How can an antibody hold a surface where charged and greasy side chains lie side by side? This site on glutaredoxin 1 from Rickettsia prowazekii combines a helical face, a strand bearing glutamates, and loops with exposed hydrophobic residues. A binder must cover the nonpolar patches without burying charges unpaired. Nothing here was measured: the structures and all effects on binding are computed predictions.

Target sequence: MNKSILHTIIIYTLASCPYCIKAKALLDKKNVIYEEIEVSNLTQEEKEKFIKKSGGKSTVPQIFIDNMHVGGCDDLFNLEKEGRLDKLLEHQPKN

Starting antibody Fv: VH: QVQLVQSGAEVKKPGASVKVSCKASGYTFTNYFIHWVRQAPGQGLEWMGRIFPETGYTKYAPRLQDRVTMTRDTSTSTVYMELSSLRSEDTAVYYCARQSRRGKSLDYWGQGTTVTVSS VL: DVVMTQSPLSLPVTLGQPASISCKSSQSLVNYFGITFLNWFQQRPGQSPRRLIYEGSKRASGVPDRFSGSGSGTDFTLKISRVEAEDVGVYYCMQSFQQLLTFGQGTRLEIK

Co-folded model of the target and the binder:
Amino acid sequence: MNKSILHTIIIYTLASCPYCIKAKALLDKKNVIYEEIEVSNLTQEEKEKFIKKSGGKSTVPQIFIDNMHVGGCDDLFNLEKEGRLDKLLEHQPKN
Amino acid sequence: QVQLVQSGAEVKKPGASVKVSCKASGYTFTNYFIHWVRQAPGQGLEWMGRIFPETGYTKYAPRLQDRVTMTRDTSTSTVYMELSSLRSEDTAVYYCARQSRRGKSLDYWGQGTTVTVSS
Amino acid sequence: DVVMTQSPLSLPVTLGQPASISCKSSQSLVNYFGITFLNWFQQRPGQSPRRLIYEGSKRASGVPDRFSGSGSGTDFTLKISRVEAEDVGVYYCMQSFQQLLTFGQGTRLEIK
Repeated sequence: MNKSILHTIIIYTLASCPYCIKAKALLDKKNVIYEEIEVSNLTQEEKEKFIKKSGGKSTVPQIFIDNMHVGGCDDLFNLEKEGRLDKLLEHQPKN
Repeated sequence: QVQLVQSGAEVKKPGASVKVSCKASGYTFTNYFIHWVRQAPGQGLEWMGRIFPETGYTKYAPRLQDRVTMTRDTSTSTVYMELSSLRSEDTAVYYCARQSRRGKSLDYWGQGTTVTVSS
Repeated sequence: DVVMTQSPLSLPVTLGQPASISCKSSQSLVNYFGITFLNWFQQRPGQSPRRLIYEGSKRASGVPDRFSGSGSGTDFTLKISRVEAEDVGVYYCMQSFQQLLTFGQGTRLEIK
């Protein structure tokens, strides 16, 4: 309870998706902890929830920081380009 | 200092299950993935899966996914690995290891838990 | 799965001499930003594995500078500049490019 709150970062992917690889590379460069969920491993019910959370999109990648839908690879890179990504990630503990 | 301390050795019969614990200390337990890696006698290292303690989300090696379950108890900073339907080829030393931030490496390892499956 | 292939599997070395271990991956371990997800571990007899190298070439804390990692893309090398008695053990490479981690078969280093 008295520890820093960790931002939960989730990226939905497929194994051979070039944009997924590119998005993960940016997250890896930031040295943040993130959970990767391969859409091919989801049940039908889980896939429907994923699409709803993604604003009706079934494409990959889809990135979430806590409950905020960041979007796909281009959206993540746009946040970086705008200098806003580090702020969204700042509660990721380094220890 | 970071420590991962595992439960003691187990002897099991084929068809049984085993549950190995890994207690973390010296860092914020919920902030790092914990992996499980096993090593059969005289053999190399085999990755079994990992868990994120904050969420409980898991990923398992495809060869083991129907028999392995990883859980955690955040109140005790402890991860568990349970392997069911044991076979003699599951005889191994089982390690927990923490995922590092940089390089997604395995920077700290438990002391290992020997599980022996014999009739 | 990314296949990791080590050579040699057995490496007898004279004390004070250099040692070199090769690891090859079935696909590139370098990402878009040039970060390499190749790791080296040492396992001394009767002990847990210990991390030596991460990101292809970076030494972990407390690892002597006689250990070095190098390589690119799919072809990696661990070098020990002068082998000491405490270096006896098995050395493993591991890729962490994918969340499904895979190890090389191991290289047993022995003093001859």

H: and L: mark the antibody's heavy and light chains, each numbered sequentially, and residues without a prefix belong to the target. Each variant is built on and compared with the parent, the best design so far.

## Variant 1

Q: Answer with up, down, or flat: how does H:R50Y + H:R101L affect predicted binding?

A: Down, sharply. In the parent, H:Arg50 in CDR-H2 forms a salt bridge with Glu35, while H:Arg101 in CDR-H3 rests against Ile33 and hydrogen-bonds to Gln92 and the Pro93 backbone. The variant cannot be placed reliably on the target. Losing these polar links is a plausible cause, but neither mutation can be blamed alone.

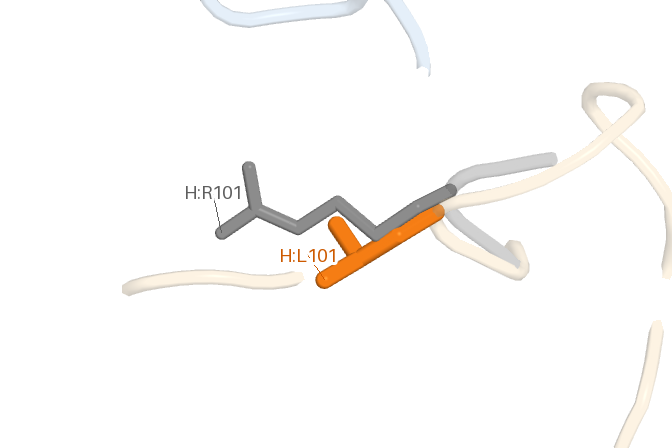
H:R101L, with the old binder laid onto the new pose and no target residue near enough to draw; close-ups show old side chains in gray, new ones in orange and target residues in blue. Only one of the repeated predictions is pictured each time, with dashes for its possible hydrogen bonds; a bond that most other predictions lack is treated as absent in the text.

## Variant 2

Q: Does H:K59R + L:I35D compromise modelled binding relative to the parent?

A: Yes, severely. H:Arg59 keeps the lysine's salt bridge with Glu38. In CDR-L1, L:Ile35 lay against Lys29, which L:Asp35 only grazes. The aspartate may give up nonpolar contact without gaining a useful charge pair, though its effect is not isolated.

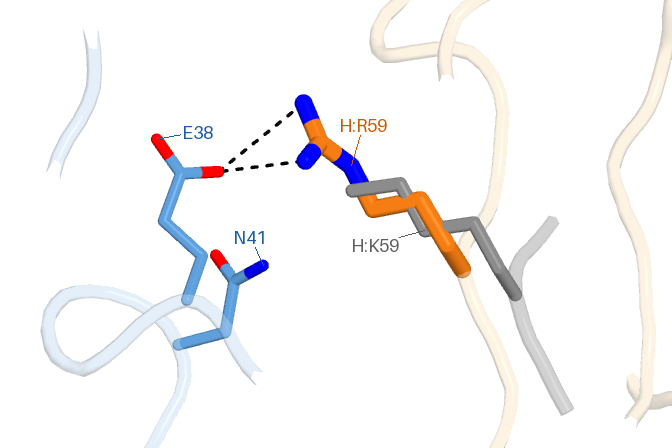
H:K59R beside target Glu38 and Asn41.

## Variant 3

Q: Is L:F33Y predicted to favour binding or disfavour it?

A: Neither, it seems. This CDR-L1 ring still covers Ala25, Leu26 and Lys29 on the helical face, although it loses Phe77. The added hydroxyl appears tolerated, and the starting design remains the parent.

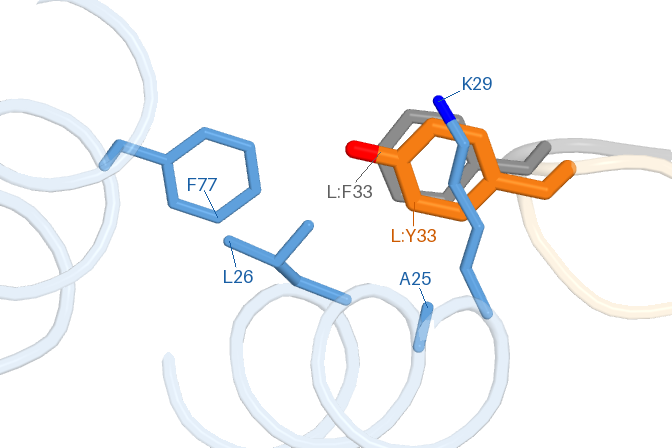
L:F33Y with target Ala25, Leu26, Lys29 and Phe77.

## Variant 4

Q: True or false: H:Y57R + L:F33Y is expected to make the antibody a weaker binder.

A: False, predicted binding strengthens, and both mutations are carried forward. In CDR-H2, H:Tyr57 lay against Ile10 and Glu35. H:Arg57 lies along Glu35 and Ile37 and adds a salt bridge to Glu35. Because L:F33Y alone was neutral, the arginine probably supplies the gain by bringing positive charge to the acidic strand.

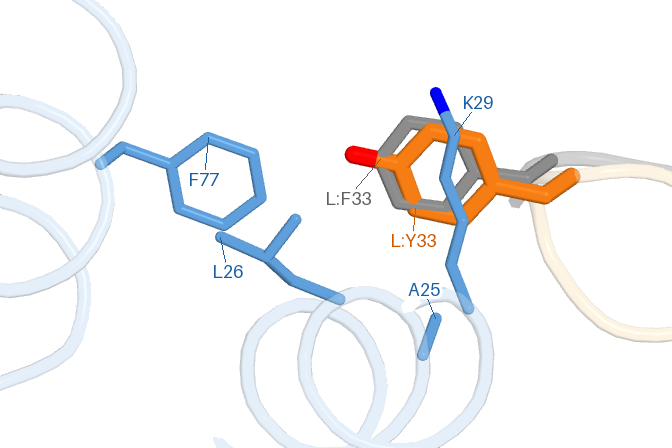
L:F33Y in this double mutant, with target Ala25, Leu26, Lys29 and Phe77.

## Variant 5

Q: Up, down, or flat: computed binding after H:Y27L?

A: Down. H:Tyr27 in CDR-H1 only brushes Asn95, and the leucine has no lasting contact with the target. Elsewhere, H:Tyr32 loses its hold on Asn95 and H:Phe52 leaves Ile33. The aromatic ring may therefore matter indirectly, by supporting the shape of its loop.

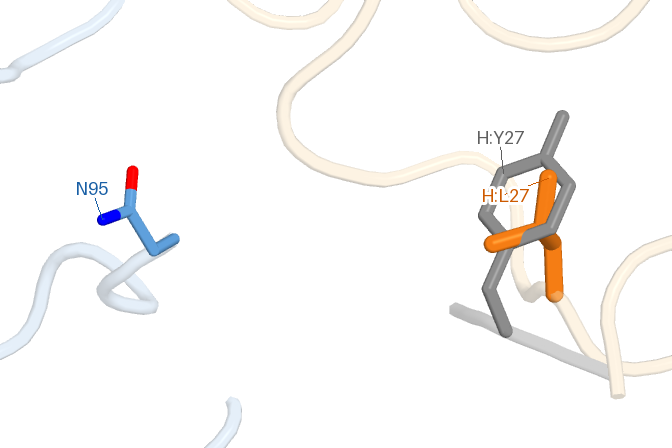
H:Y27L near target Asn95.

## Variant 6

Q: Is this binder predicted to be improved by H:T30V + H:K104Y?

A: It appears not; modelled binding worsens greatly. In the parent, H:Thr30 scarcely reaches Leu6, and H:Lys104 in CDR-H3 has no stable partner on the target. No dependable pose emerges for the variant, so the contacts do not explain the loss.

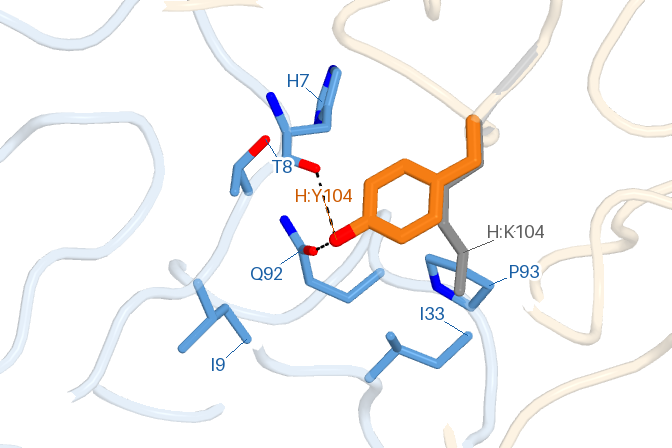
H:K104Y, with the old binder laid onto the new pose, near target residues including Thr8, Ile33 and Gln92.

## Variant 7

Q: Up, down, or flat: how does H:N31R + H:F33Y + H:R57Y + L:F37Y affect predicted binding?

A: Down. H:Arg31 keeps the asparagine's contacts with Leu6 and Pro93 and adds hydrogen bonds to Thr8, Gln92 and the His7 backbone. L:Tyr37 adds a hydrogen bond to Asp28, which the phenylalanine already touched. However, H:Tyr33 trades packing against Ile33 and Glu35 for a bond to the Glu36 backbone, and H:Tyr57 trades the Glu35 salt bridge for a bond to the Glu38 backbone. The new hydrogen bonds apparently fail to repay what the combination loses.

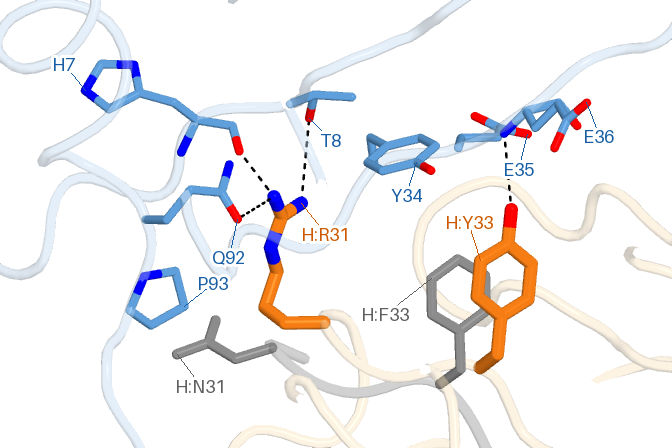
H:N31R + H:F33Y among target residues including His7, Thr8, Glu36, Gln92 and Pro93.

## Variant 8

Q: Does H:R57H compromise computed binding relative to the parent?

A: Yes, badly. The arginine paired with Glu35 and lay against Ile37, whereas the histidine variant finds no convincing pose. Histidine is shorter and mostly uncharged at neutral pH, so it probably cannot replace that salt bridge.

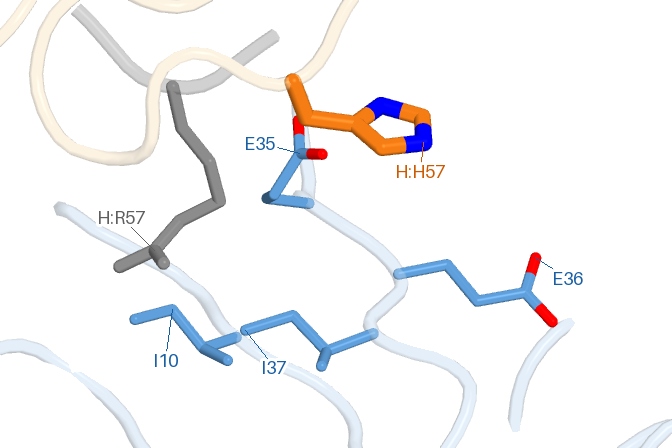
H:R57H with target Ile10, Glu35, Glu36 and Ile37.

## Variant 9

Q: Does H:N31G + H:E54T + L:G56A + L:L100S favour modelled binding or disfavour it?

A: It favours it, and this variant becomes the parent. H:Asn31 rested on Leu6 and Pro93, while H:Gly31 only skims Ile33 and Pro93. H:Thr54, like the glutamate before it, hardly reaches Thr8, and neither light-chain position has a steady contact before or after. Elsewhere, H:Thr28 settles onto Pro93 and H:Arg101 gains a hydrogen bond to Gln92. Trimming CDR-H1 or removing a negative charge near the acidic strand could help, but no single mutation can be credited.

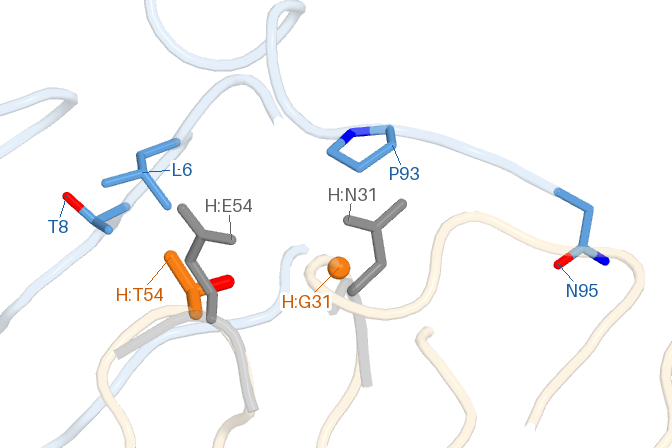
H:N31G + H:E54T with target Leu6, Thr8, Pro93 and Asn95.

## Variant 10

Q: True or false: H:R57Y makes the antibody a weaker binder in the prediction.

A: True, it is predicted to be much weaker. Tyrosine still lies against Glu35 and Ile37 but cannot form the salt bridge. H:Arg50 now pairs with Glu35 without rescuing the design, which suggests that the placement of the positive charge matters.

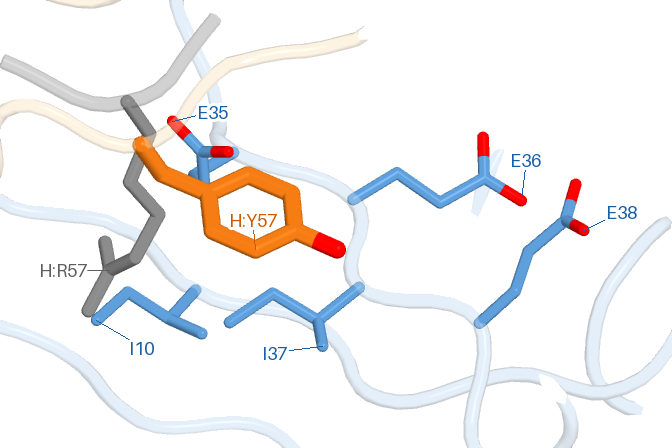
H:R57Y beside target Ile10 and Glu35 through Glu38.

## Variant 11

Q: Up, down, or flat: expected binding after L:Q99Y?

A: Down. L:Gln99 in CDR-L3 rests against Glu36, whereas the tyrosine finds no steady partner. H:Arg101 also loses its hydrogen bonds to Gln92 and Pro93. The bulky ring may fit poorly here, although the contacts do not establish that.

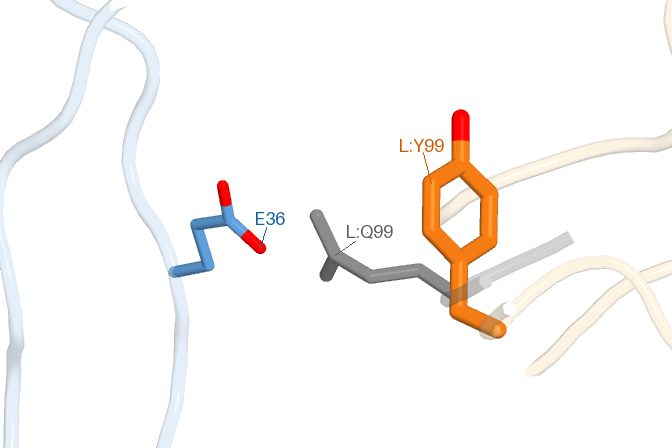
L:Q99Y near target Glu36.

## Variant 12

Q: Is this binder improved by L:Q99G, as modelled?

A: It appears not; predicted binding hardly changes. Glycine also gives up the Glu36 contact, and the same H:Arg101 hydrogen bonds disappear. Those losses alone therefore cannot explain the tyrosine result, leaving bulk as the likelier cause. The parent keeps its glutamine.

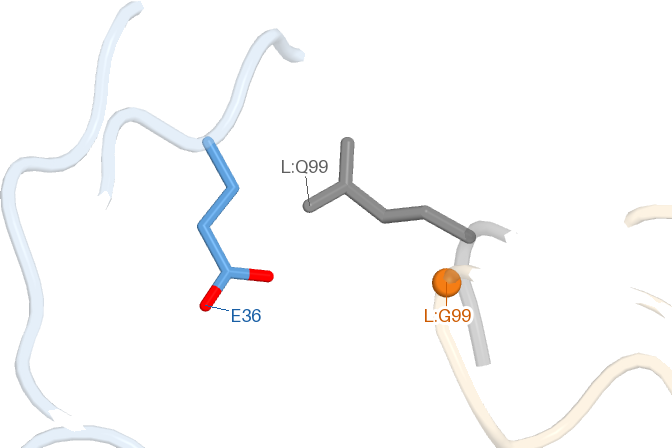
L:Q99G near target Glu36.

## Variant 13

Q: Answer with up, down, or flat: how does H:T28I + H:T55N + L:Y33M + L:F37Y affect computed binding?

A: Down, steeply. H:Ile28 meets Lys3, Ser4 and Leu6 instead of Pro93. H:Asn55 preserves the hydrogen bond to Glu35, L:Met33 keeps the helix contacts and adds Phe77, and L:Tyr37 stays against Asp28. The whole pose shifts, however: H:Thr30 and H:Thr54 bond to Lys94, while H:Phe33 and H:Phe52 leave Glu35. That displacement may explain the loss, but its source is not isolated.

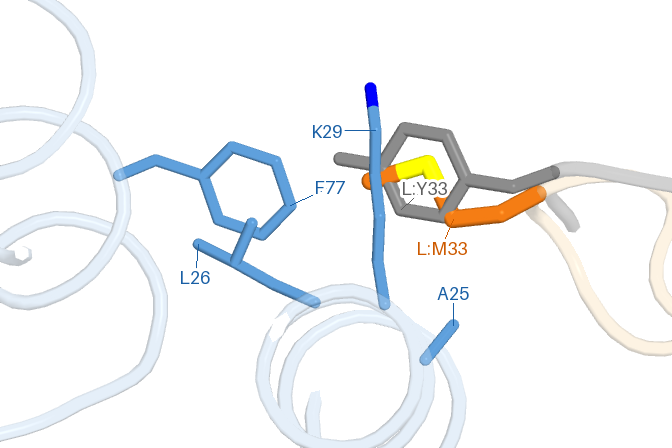
L:Y33M with target Ala25, Leu26, Lys29 and Phe77.

## Variant 14

Q: Does H:F33H compromise predicted binding relative to the parent?

A: Yes, heavily. H:Phe33 in CDR-H1 lies across Ile33, Tyr34 and Glu35, while histidine makes only glancing contact with Ile33 and Tyr34. Its polar ring is probably a poor partner for the hydrophobic Ile33 side chain.

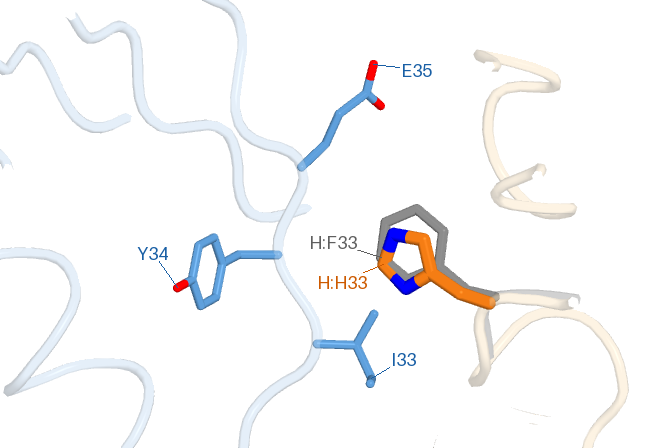
H:F33H beside target Ile33, Tyr34 and Glu35.

## Variant 15

Q: Is H:Y32L + H:F52V expected to favour binding or disfavour it?

A: Neither, it seems, so the parent stays. H:Leu32 gives up the tyrosine's hydrogen bond to the Asn95 backbone and leans on Ile33. H:Val52 keeps the phenylalanine's contact with Glu35 but loses Ile33. The mutations may offset each other by keeping Ile33 covered.

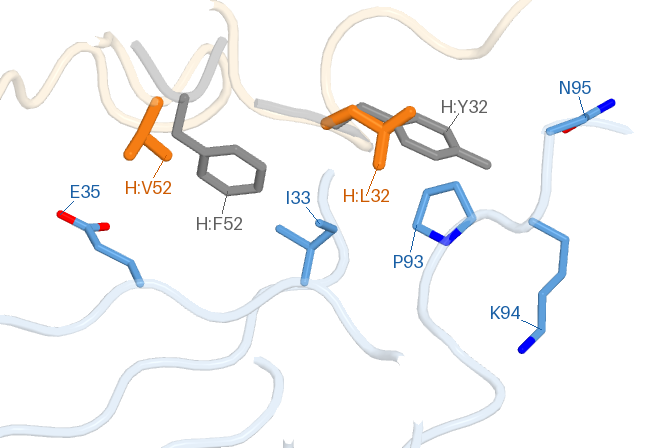
H:Y32L + H:F52V with target Ile33, Glu35 and Pro93 through Asn95.

## Variant 16

Q: True or false: H:F33P is predicted to weaken binding.

A: False, modelled binding becomes slightly stronger, and the mutation is kept. Proline retains the Ile33 contact while giving up Tyr34 and Glu35, and H:Phe52 and H:Lys104 now meet Tyr34. Together with the histidine and tyrosine results, this suggests that nonpolar contact with Ile33 matters more here than an aromatic ring.

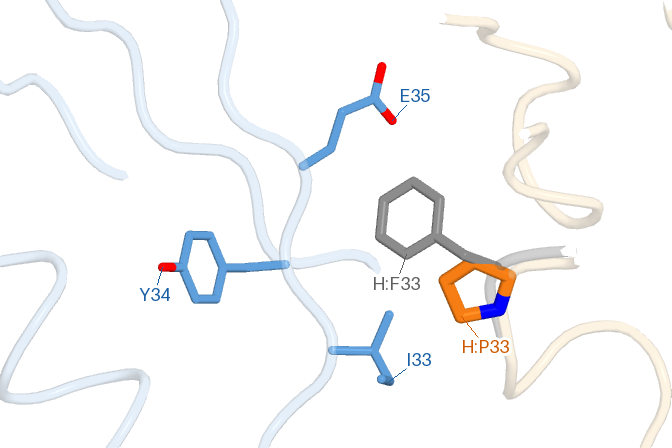
H:F33P beside target Ile33, Tyr34 and Glu35.

## Variant 17

Q: Up, down, or flat: modelled binding after H:Y27A + H:T55Y?

A: Down. H:Ala27 grazes Met1 rather than Asn95, and H:Tyr55 swaps the threonine's hydrogen bond to Glu35 for contact with Thr8. H:Thr28 and H:Arg101 also lose their links to Pro93. Removing H:Tyr27 was unfavourable before and may contribute again, but the two effects cannot be separated.

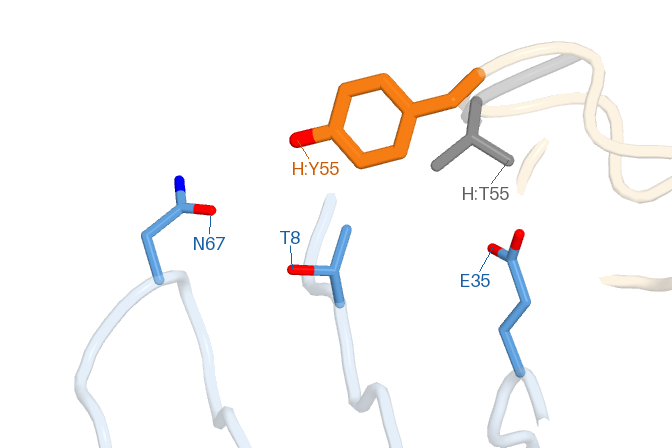
H:T55Y with target Thr8, Glu35 and Asn67.

## The resulting design

Variant 16 is the best overall and is predicted to bind far better than the starting design. It carries H:N31G + H:F33P + H:E54T + H:Y57R + L:F33Y + L:G56A + L:L100S.

Final sequence: VH: QVQLVQSGAEVKKPGASVKVSCKASGYTFTGYPIHWVRQAPGQGLEWMGRIFPTTGRTKYAPRLQDRVTMTRDTSTSTVYMELSSLRSEDTAVYYCARQSRRGKSLDYWGQGTTVTVSS VL: DVVMTQSPLSLPVTLGQPASISCKSSQSLVNYYGITFLNWFQQRPGQSPRRLIYEASKRASGVPDRFSGSGSGTDFTLKISRVEAEDVGVYYCMQSFQQSLTFGQGTRLEIK

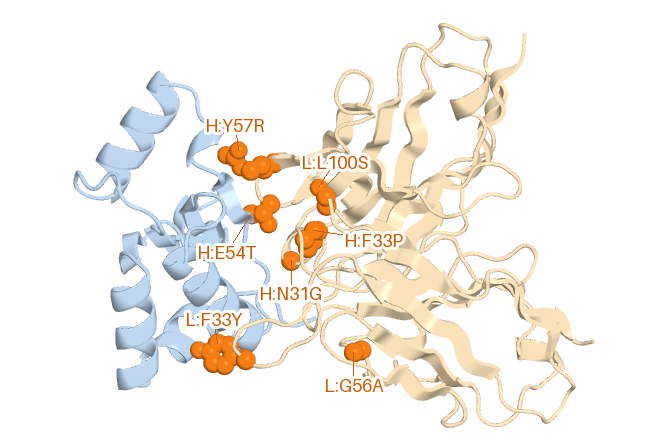
The whole final complex, with the target in pale blue, the binder in pale orange and side chains that differ from the start as orange spheres.

## What this target wants

The predictions most clearly favour a long, positively charged side chain, H:Arg57, paired with Glu35. Next to it they favour nonpolar cover for Ile33, supplied by H:Pro33 or H:Phe33 with help from H:Phe52.

In the final model, H:Arg101 bonds to Gln92 and the Pro93 backbone, and H:Lys104 pairs with Asp28 and bonds to Tyr34. Neither was mutated alone, but the variants replacing them fare very poorly. The aromatic L:Tyr32, L:Tyr33 and L:Phe37 cover the helical face along with L:Ile35, and L:Phe33 serves about as well as the tyrosine.

The predictions argue against tyrosine or histidine in place of H:Arg57, a polar ring in place of H:Pro33, a bulky ring in place of L:Gln99, and removal of the H:Tyr27 ring. They favour preserving the Glu35 salt bridge and the Ile33 packing over collecting extra hydrogen bonds at their expense.